Designing a minibinder against a bacterial BolA family regulator

A tyrosine stands out from a helix of the target, a bacterial BolA family transcriptional regulator, offering a broad aromatic ring between a leucine on the same helix and a neighboring loop. The binder, an 88-residue miniprotein, meets this surface with its second and third helices and the loop between them. All structures and outcomes here are computed, and none has been checked by experiment.

Target sequence: MNKIDLMKARLQTLQPSYLEIIDDGAAHAGHHAAGGGHFTLIIRSPLFADQTQLKRHQMIYAALGDLFPHAIHALSIQIKS

Starting design: MSEEKILKKLRKKMKKALKFLIKMGLSPEEIKRKMWKVFLDELFEEIAEELEGGEDDDDDNEFINELMDEFQEMRHELMEEFKKSLNQ

In silico complex, binder last:
């Protein structure tokens, strides 16, 4: 299972209505970026409806859990309304 | 508190923790994991204090993303400094 597939599996606990993960590191880090771990997450979840932006970020980081810091080195989060 | 104040405070604590964990003899992988776990929680607490009572909007999302990016960069920089000290 590749990193993106694993991340998507973990994020299912948030019951996303939209989920996209873009591997940013390969385009910018060059030849050894296959394990670079820079991602952009775009997500919509009904579980976010009554939550602050901070809580939404916390829920995402908690769901991904121990994938940080080795599998995921950096994550930029875009939360869709 | 501005993002610069949060990051300055966090960087000082991370440097102290790194020195301590090195003295404990932990592997670089274990140090990286502990630094992440401990200081992720602290960063969220600092952000919560900064955003207290404010509006929840897209500016908050960008603020959080910027702080998380800087946190990850600080962590990377500190681990690189550690690796350089091993190779001197």
């Amino acid at each position: 299972m590749n990193k993106i597939d694993l991340m998507k599996a973990r994020l299912q606990t948030l019951q996303p209505s939209y989920l996209e993960i873009i591997d940013d590191g390969a385009a910018h880090a060059g030849h050894h970026a296959a394990g670079g771990g820079h991602f952009t997450l775009i997500i919509r979840s009904p579980l976010f409806a009554d939550q602050t932006q901070l809580k939404r970020h916390q829920m995402i980081y908690a769901a991904l859990g121990d994938l940080f810091p080795h599998a995921i080195h950096a994550l930029s989060i875009q939360i869709k309304s | 508190m501005s993002e610069e104040k949060i990051l300055k405070k966090l960087r000082k604590k991370m440097k102290k923790a790194l020195k301590f964990l090195i003295k404990m003899g932990l592997s670089p992988e274990e140090i990286k994991r502990k630094m992440w776990k401990v200081f992720l929680d602290e960063l969220f607490e600092e952000i919560a204090e900064e955003l207290e009572g404010g509006e929840d909007d897209d500016d908050d999302n960008e603020f959080i993303n910027e702080l998380m990016d800087e946190f990850q960069e600080m962590r990377h920089e500190l681990m690189e400094e550690f690796k350089k000290s091993l190779n001197q």

Each trial makes its replacements in the working design, the best one so far, and is judged against it.

Trial 1. Asn65→Arg/Gln72→Glu changes the binder's third helix where it faces a target strand. Asn65 hydrogen-bonds to the backbone of target Ile77, and Gln72 rests against target Ala74. The variant's predicted binding falls far below that of the working design. Glu72 keeps Ala74 and bonds to the target's Leu75 backbone, but Arg65 finds no lasting partner, and binder Asn61 also loses its bond to Ile77. Releasing the strand at Ile77 is the likely cost.

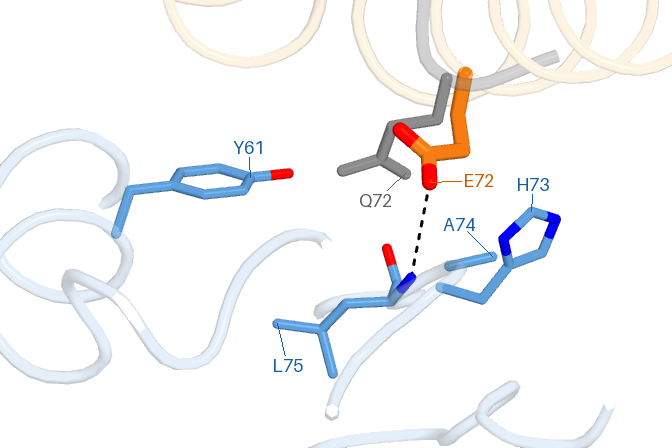
Gln72→Glu near target Tyr61, His73, Ala74 and Leu75, with the old binder laid onto the new pose, the old side chain gray, the new one orange and target residues blue. Only one of the repeated predictions is pictured each time, with dashes for its possible hydrogen bonds; the text follows the consensus of the predictions, so the two can differ.

Trial 2. Ile64→Gln/Gln72→Pro replaces the binder isoleucine that nestles among target Gln53, Leu54 and His57, along with the glutamine beside target Ala74. The variant is predicted to bind far worse, and it cannot be placed reliably on the target. Either change could be responsible: glutamine puts a polar group into a hydrophobic contact, and proline tends to break a helix.

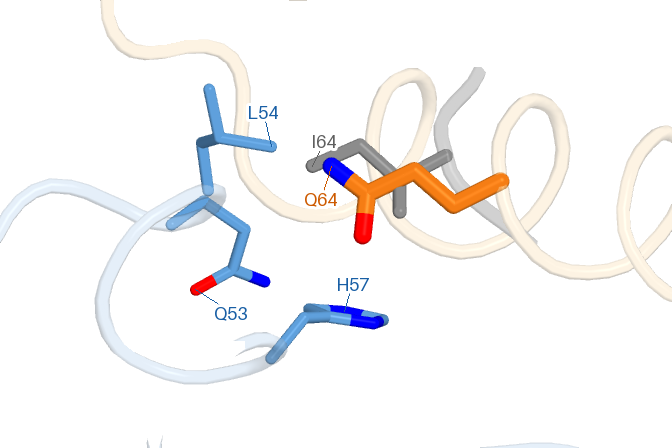
Ile64→Gln with target Gln53, Leu54 and His57.

Trial 3. In Trp36→Leu/Asp57→Asn, the binder's second-helix tryptophan spans target Tyr61, Phe68 and Pro69, while its loop aspartate only grazes target Gln53. Given this pair, the model expects diminished binding. Leu36 retains Phe68 and Pro69 but falls short of Tyr61, and binder Lys32 slips off Pro69. Asn57 remains peripheral, so the smaller side chain at 36 probably explains the decline.

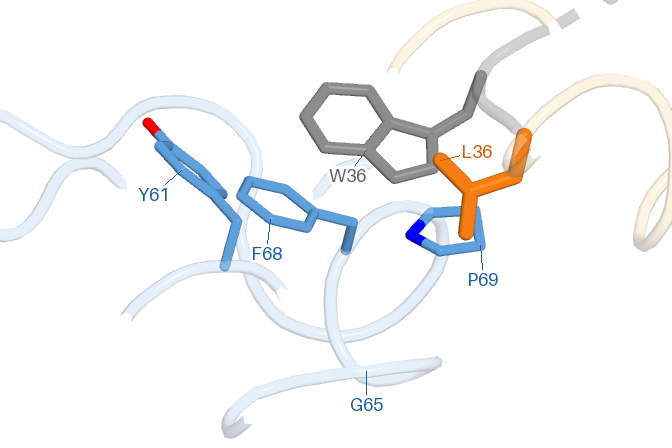
Trp36→Leu with target Tyr61, Gly65, Phe68 and Pro69.

Trial 4. Glu29→Ser/Glu52→Lys alters a second-helix glutamate lying against target His70 and a loop glutamate with no regular target partner. In predicted binding, the variant outperforms the working design, and both replacements are carried forward. Ser29 hydrogen-bonds to His70 through its side chain and its backbone, plausibly because a short residue lets the histidine approach. Lys52 stays clear of the target, though its reversed charge may also contribute.

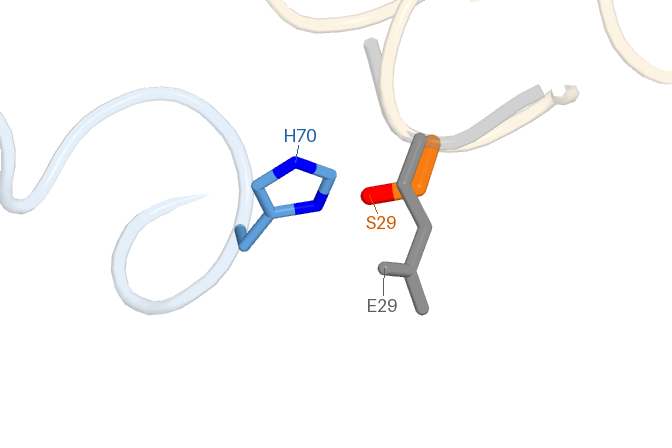
Glu29→Ser with target His70.

Trial 5. Lys32→Glu/Ile64→Phe changes the binder lysine that lies along target Pro69 and His70, and the isoleucine among target Gln53, Leu54 and His57. The variant is expected to bind much worse. Glu32 loses Pro69. Phe64 keeps the same neighbors, but binder Asn61 trades its bond to His57 for one to Gln53, and binder Asp60 and Gln72 leave their partners. The ring may be too bulky here, although the charge reversal could matter as well.

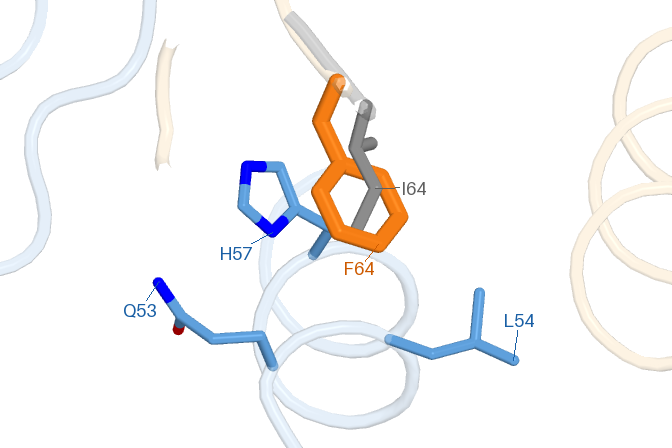
Ile64→Phe with target Gln53, Leu54 and His57.

Trial 6. Asp60→Gln/Asn65→Leu involves two third-helix residues, the first touching target Gln53 and the second bonded to the backbone of target Ile77. With these replacements, expected binding is greatly diminished. Gln60 drifts out of contact. Leu65 lies against target His57 and Ile77, but its side chain cannot hydrogen-bond, which suggests that nonpolar contact is a poor substitute at this strand edge.

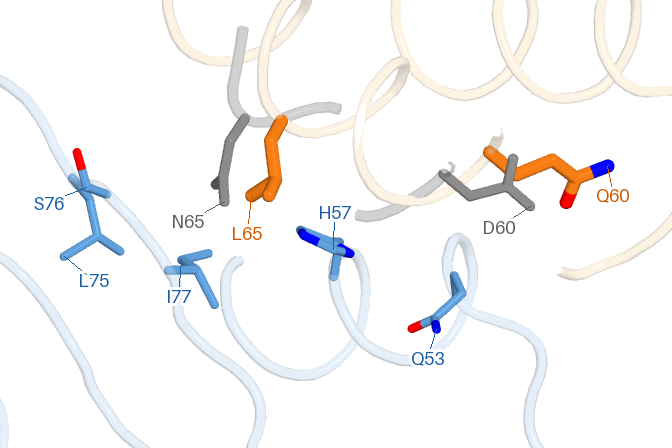
Asn65→Leu and Asp60→Gln with target Gln53, His57, Leu75, Ser76 and Ile77.

Trial 7. Phe44→Leu/Asp58→Ser exchanges a second-helix ring that covers target Leu54, His57, Gln58 and Tyr61, and a third-helix aspartate at the fringe of target Gln53. The variant underperforms the working design in predicted binding. Leu44 holds only Gln58, and Ser58 stays marginal. New contacts farther along the binder, including a bond from Glu73 to target His31, apparently do not make up for uncovering the target helix.

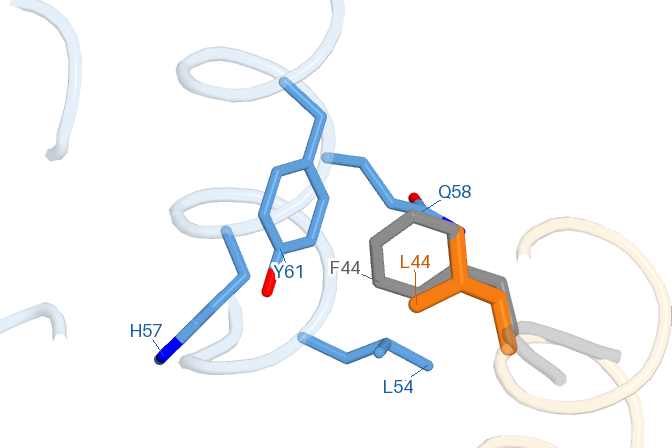
Phe44→Leu with target Leu54, His57, Gln58 and Tyr61.

Trial 8. Leu51→Met/Asp57→Tyr changes binder residues that only brush target Leu54 and Gln53, respectively. The variant is predicted to bind about as well, and the working design stays as it is. Met51 remains a glancing contact and Tyr57 finds no partner. Binder Ser29 loses its backbone bond to target His70 and binder Asp56 leaves target Thr52, with little evident cost. Both replaced positions seem too peripheral to matter much.

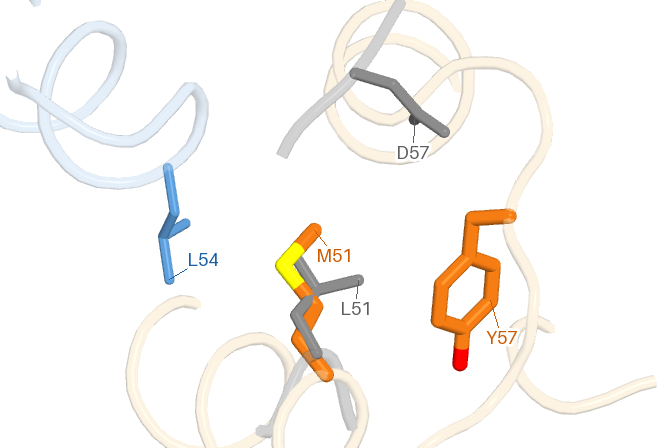
Leu51→Met and Asp57→Tyr with target Leu54.

Trial 9. In Asp56→Leu/Asp60→Leu, the binder's loop aspartate touches target Thr52 and bonds to the backbone of target Gln53, while Asp60 meets Gln53 from the third helix. Here the model expects sharply diminished binding. Leu56 disengages, Leu60 settles against target Leu54 and His57, and the whole binder shifts, breaking the bonds from its Ser29 to target His70. Asp56 may normally cap the start of the target helix and fix the pose, which leucine cannot do.

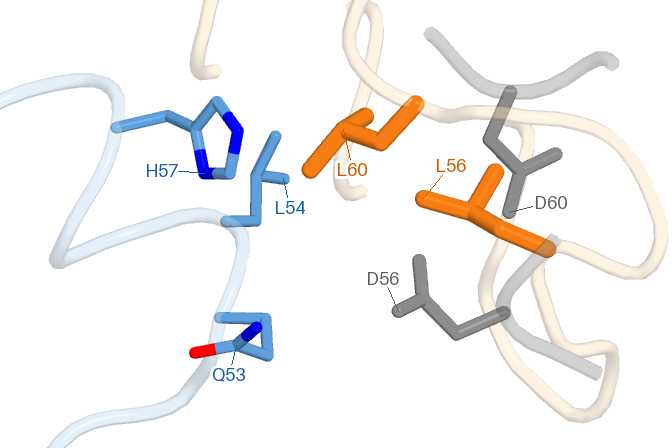
Asp60→Leu and Asp56→Leu near target Gln53, Leu54 and His57, with the old binder laid onto the new pose.

Trial 10. Asn61→Glu/His76→Met replaces the binder asparagine that touches target Gln53 and bonds to target His57 and the Ile77 backbone, plus a histidine that skims target His32, Ala34 and His73. Predicted binding trails the working design. Met76 reaches target His38, but Glu61 keeps only Gln53. Glutamate is longer than asparagine and lacks its hydrogen-bond donor, so it probably cannot bridge helix and strand in the same way.

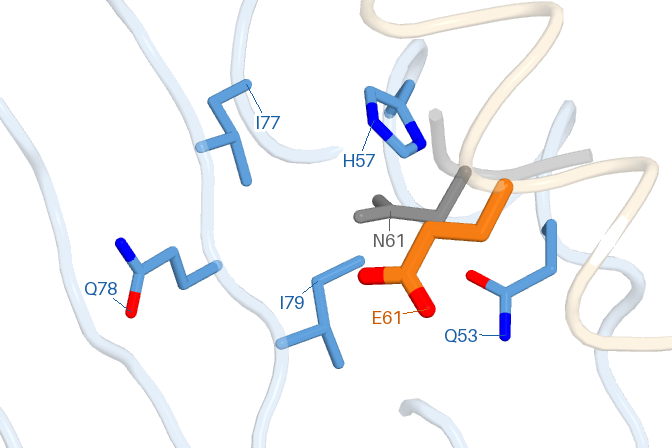
Asn61→Glu with target Gln53, His57, Ile77, Gln78 and Ile79.

Trial 11. Arg33→Met/Asn65→Thr alters a second-helix arginine resting on target Pro69 and the asparagine bonded to target Ile77. The variant is predicted to bind worse. Met33 preserves the proline contact, whereas Thr65 hardly reaches target His57 or Ile77, and binder Leu40 leaves target Tyr61. Threonine is polar but may be too short to make the backbone bond.

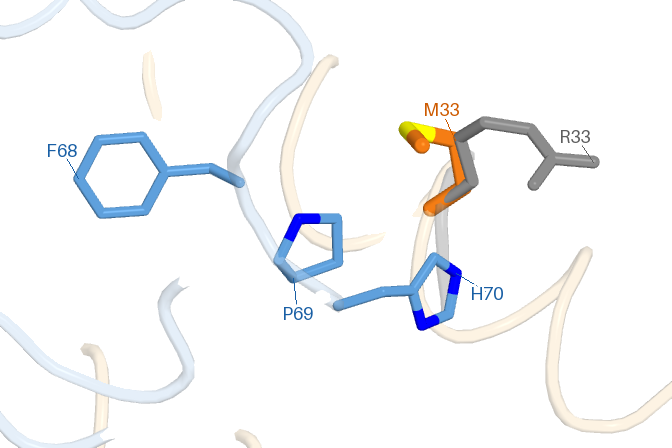
Arg33→Met with target Phe68, Pro69 and His70.

Trial 12. Ile64→Thr/Asn65→Met changes adjacent binder residues, one seated among target Gln53, Leu54 and His57 and the other bonded to target Ile77. Given both changes, expected binding is severely diminished, and no dependable bound arrangement emerges. Threonine offers less nonpolar surface and methionine lacks the amide, so the grip on helix and strand may weaken together.

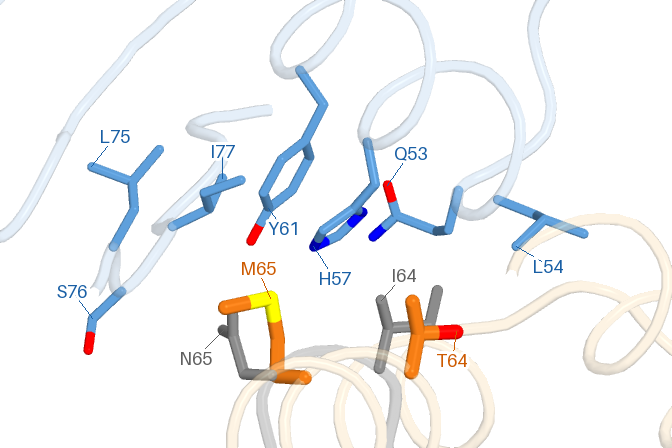
Asn65→Met and Ile64→Thr with target Gln53, Leu54, His57, Tyr61, Leu75, Ser76 and Ile77.

Trial 13. Arg33→Glu/Asp57→Gln replaces the binder arginine on target Pro69 and the aspartate just within reach of target Gln53. The variant's modelled binding falls below that of the working design. Glu33 only skims target Pro69 and His70, binder Ser29 loses its backbone bond to His70, and Gln57 stays marginal. Since position 57 tolerated tyrosine, the likelier cause is that glutamate suits this target loop poorly.

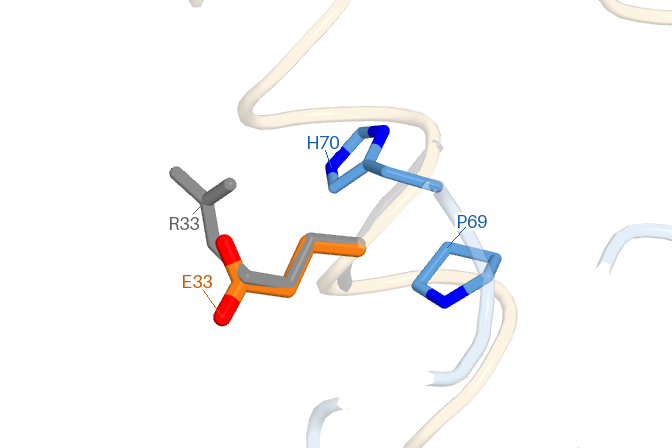
Arg33→Glu with target Pro69 and His70.

Trial 14. Phe44→Tyr/Gln72→His changes the binder ring over target Leu54, His57, Gln58 and Tyr61, and the glutamine against target Ala74. The variant is expected to bind less well. His72 keeps Ala74 and adds hydrogen bonds to target His73 and Leu75, but Tyr44 loses His57 and binder Leu40 loses Tyr61. The added hydroxyl may unsettle the ring, although the contacts do not clearly explain the result.

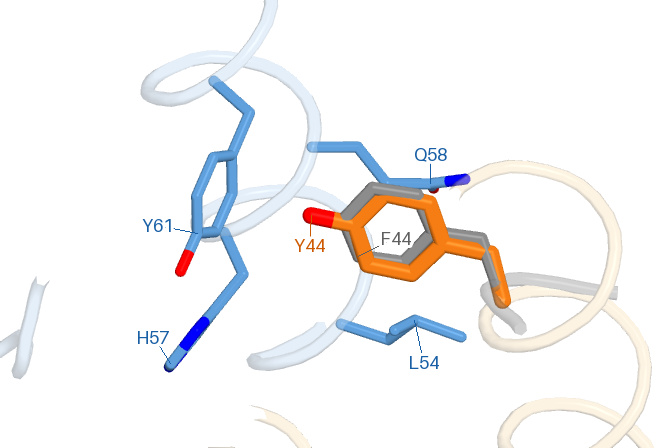
Phe44→Tyr with target Leu54, His57, Gln58 and Tyr61.

Trial 15. Leu40→Ala/Phe44→Met alters two binder residues that share target Tyr61, with Phe44 also covering target Leu54, His57 and Gln58. For this pair, the model expects greatly diminished binding. Ala40 no longer reaches the target, and Met44 retains only Tyr61. Shrinking both side chains probably leaves much of the target helix uncovered.

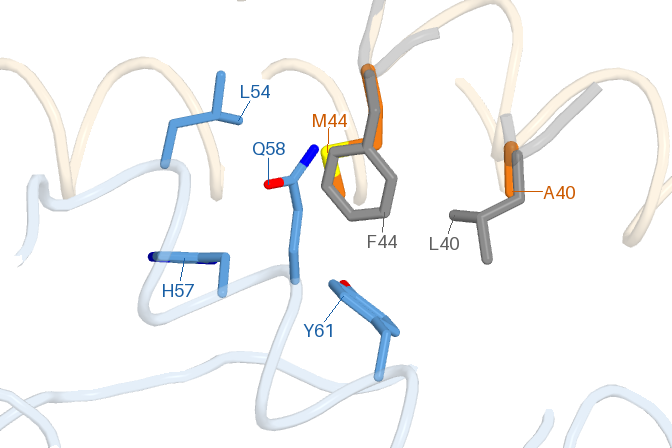
Phe44→Met and Leu40→Ala with target Leu54, His57, Gln58 and Tyr61.

Trial 16. Phe44→Ile/Ile64→Phe swaps the side chains of two binder residues that both touch target Leu54 and His57. Predicted binding falls far short of the working design, and the binder's placement becomes uncertain. The overall composition is unchanged, which suggests that shape and position matter more than total hydrophobicity.

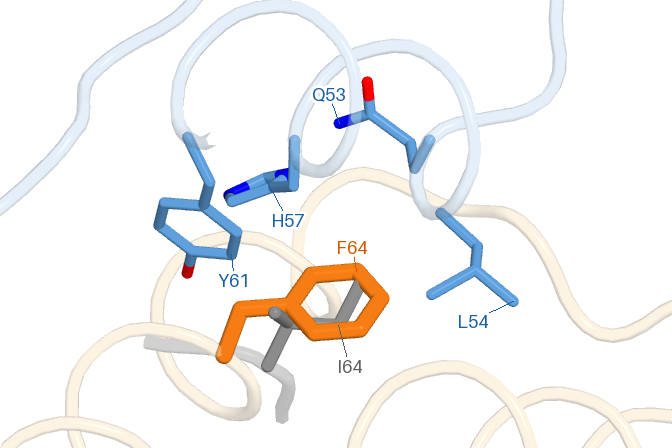
Ile64→Phe with target Gln53, Leu54, His57 and Tyr61.

Trial 17. Arg33→Leu/Ala48→Phe replaces the binder arginine on target Pro69 and a second-helix alanine that faintly contacts target Leu54. The variant is predicted to bind far worse, with no trustworthy pose from which to read contacts. A ring in alanine's small space could crowd Leu54, but a contribution from Leu33 cannot be excluded.

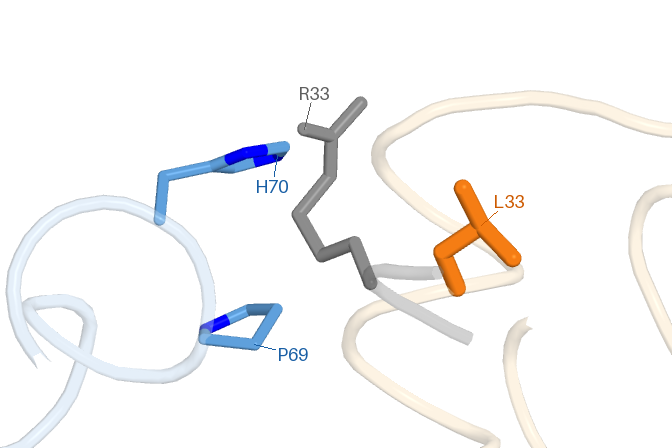
Arg33→Leu with target Pro69 and His70.

Trial 18. Arg33→Ser/Asp60→Thr changes the binder residues resting on target Pro69 and Gln53, respectively. Given these replacements, the model expects improved binding, and both join the working design. Ser33 hydrogen-bonds to target His70, and Thr60 keeps Gln53. Binder Leu40 loses target Tyr61 and binder Phe44 loses target His57, so those contacts appear dispensable. The new serine bond is a plausible source of the gain, though threonine may share the credit.

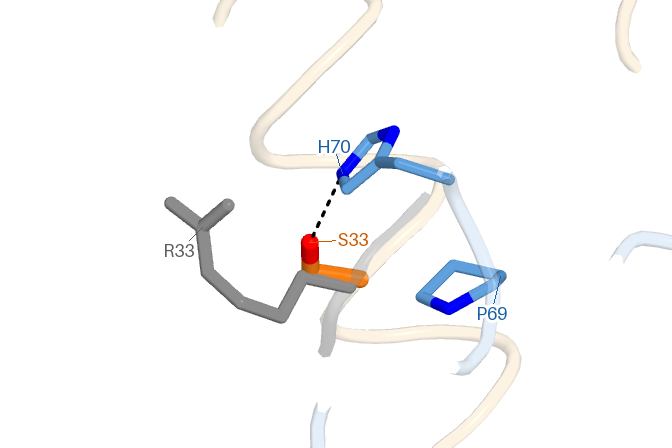
Arg33→Ser with target Pro69 and His70.

Trial 19. Lys37→Gln/Asn61→Glu pairs a second-helix lysine that has no settled target contact with the asparagine bonded to target His57 and Ile77. The variant underperforms the working design in predicted binding. Gln37 stays unengaged, while Glu61 touches target Gln53 and bonds to the target's Ile79 backbone in place of its former partners. Binder Asn65 picks up a bond to His57, yet the result again suggests that asparagine fits position 61 better.

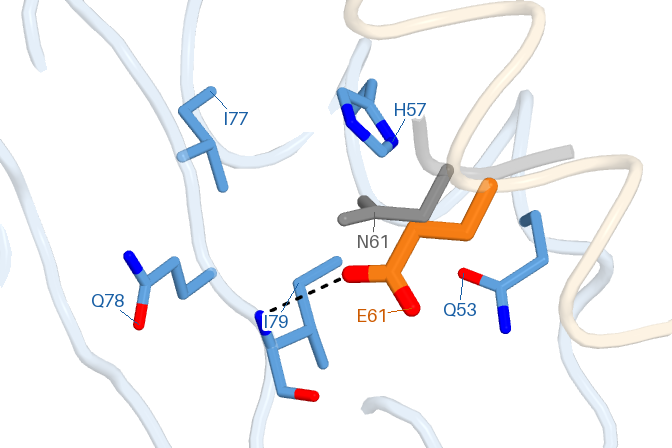
Asn61→Glu with target Gln53, His57, Ile77, Gln78 and Ile79.

The best design overall comes from trial 18 and carries Glu29→Ser/Arg33→Ser/Glu52→Lys/Asp60→Thr. It is predicted to bind better than the starting design, and its interface is modelled with confidence.

Final design: MSEEKILKKLRKKMKKALKFLIKMGLSPSEIKSKMWKVFLDELFEEIAEELKGGEDDDDTNEFINELMDEFQEMRHELMEEFKKSLNQ

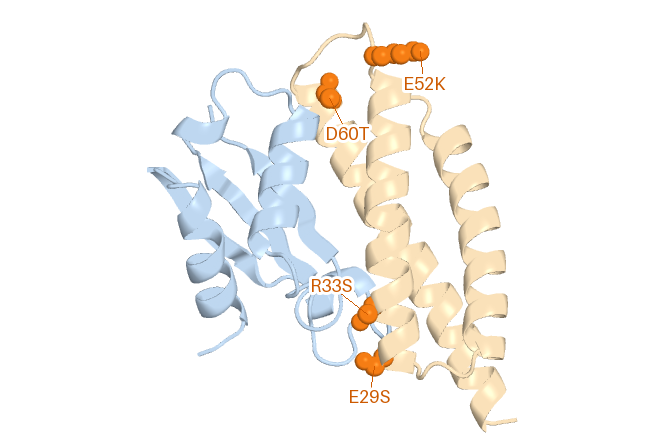
The whole final complex, with the target pale blue, the binder pale orange and the side chains that differ from the start as orange spheres.

Because replacements came in pairs, the preferences at single positions are inferences. Over the target helix, the predictions favor a closely fitted hydrophobic core. Binder Trp36 spans target Tyr61, Phe68 and Pro69, binder Phe44 covers target Leu54, Gln58 and Tyr61, and binder Ile64 sits among target Gln53, Leu54 and His57. Binder Ile47 and Met68 complete this core in the modelled complex but were never varied.

Around the core, the predictions favor short polar side chains: binder Asn61 and Asn65 for the backbone of target Ile77, Asp56 for the backbone of target Gln53, Thr60 beside Gln53, and serines at 29 and 33 for target His70. Binder Lys32, which lies along target Pro69 and His70 and bonds to target His73, is also worth keeping, while binder positions 51 and 57 appear tolerant.

The predictions disfavor shrinking the binder's aromatic residues at 36 and 44, putting rings at 48 or 64, making 64 polar, and placing glutamate at 32, 33 or 61. They also disfavor trading the backbone hydrogen bonds of Asp56 and Asn65 for nonpolar contact. Extra bonds from binder position 72 to the backbone of target Leu75 recur in variants predicted to bind worse, so they seem a poor exchange for the core or the bonds to target Ile77.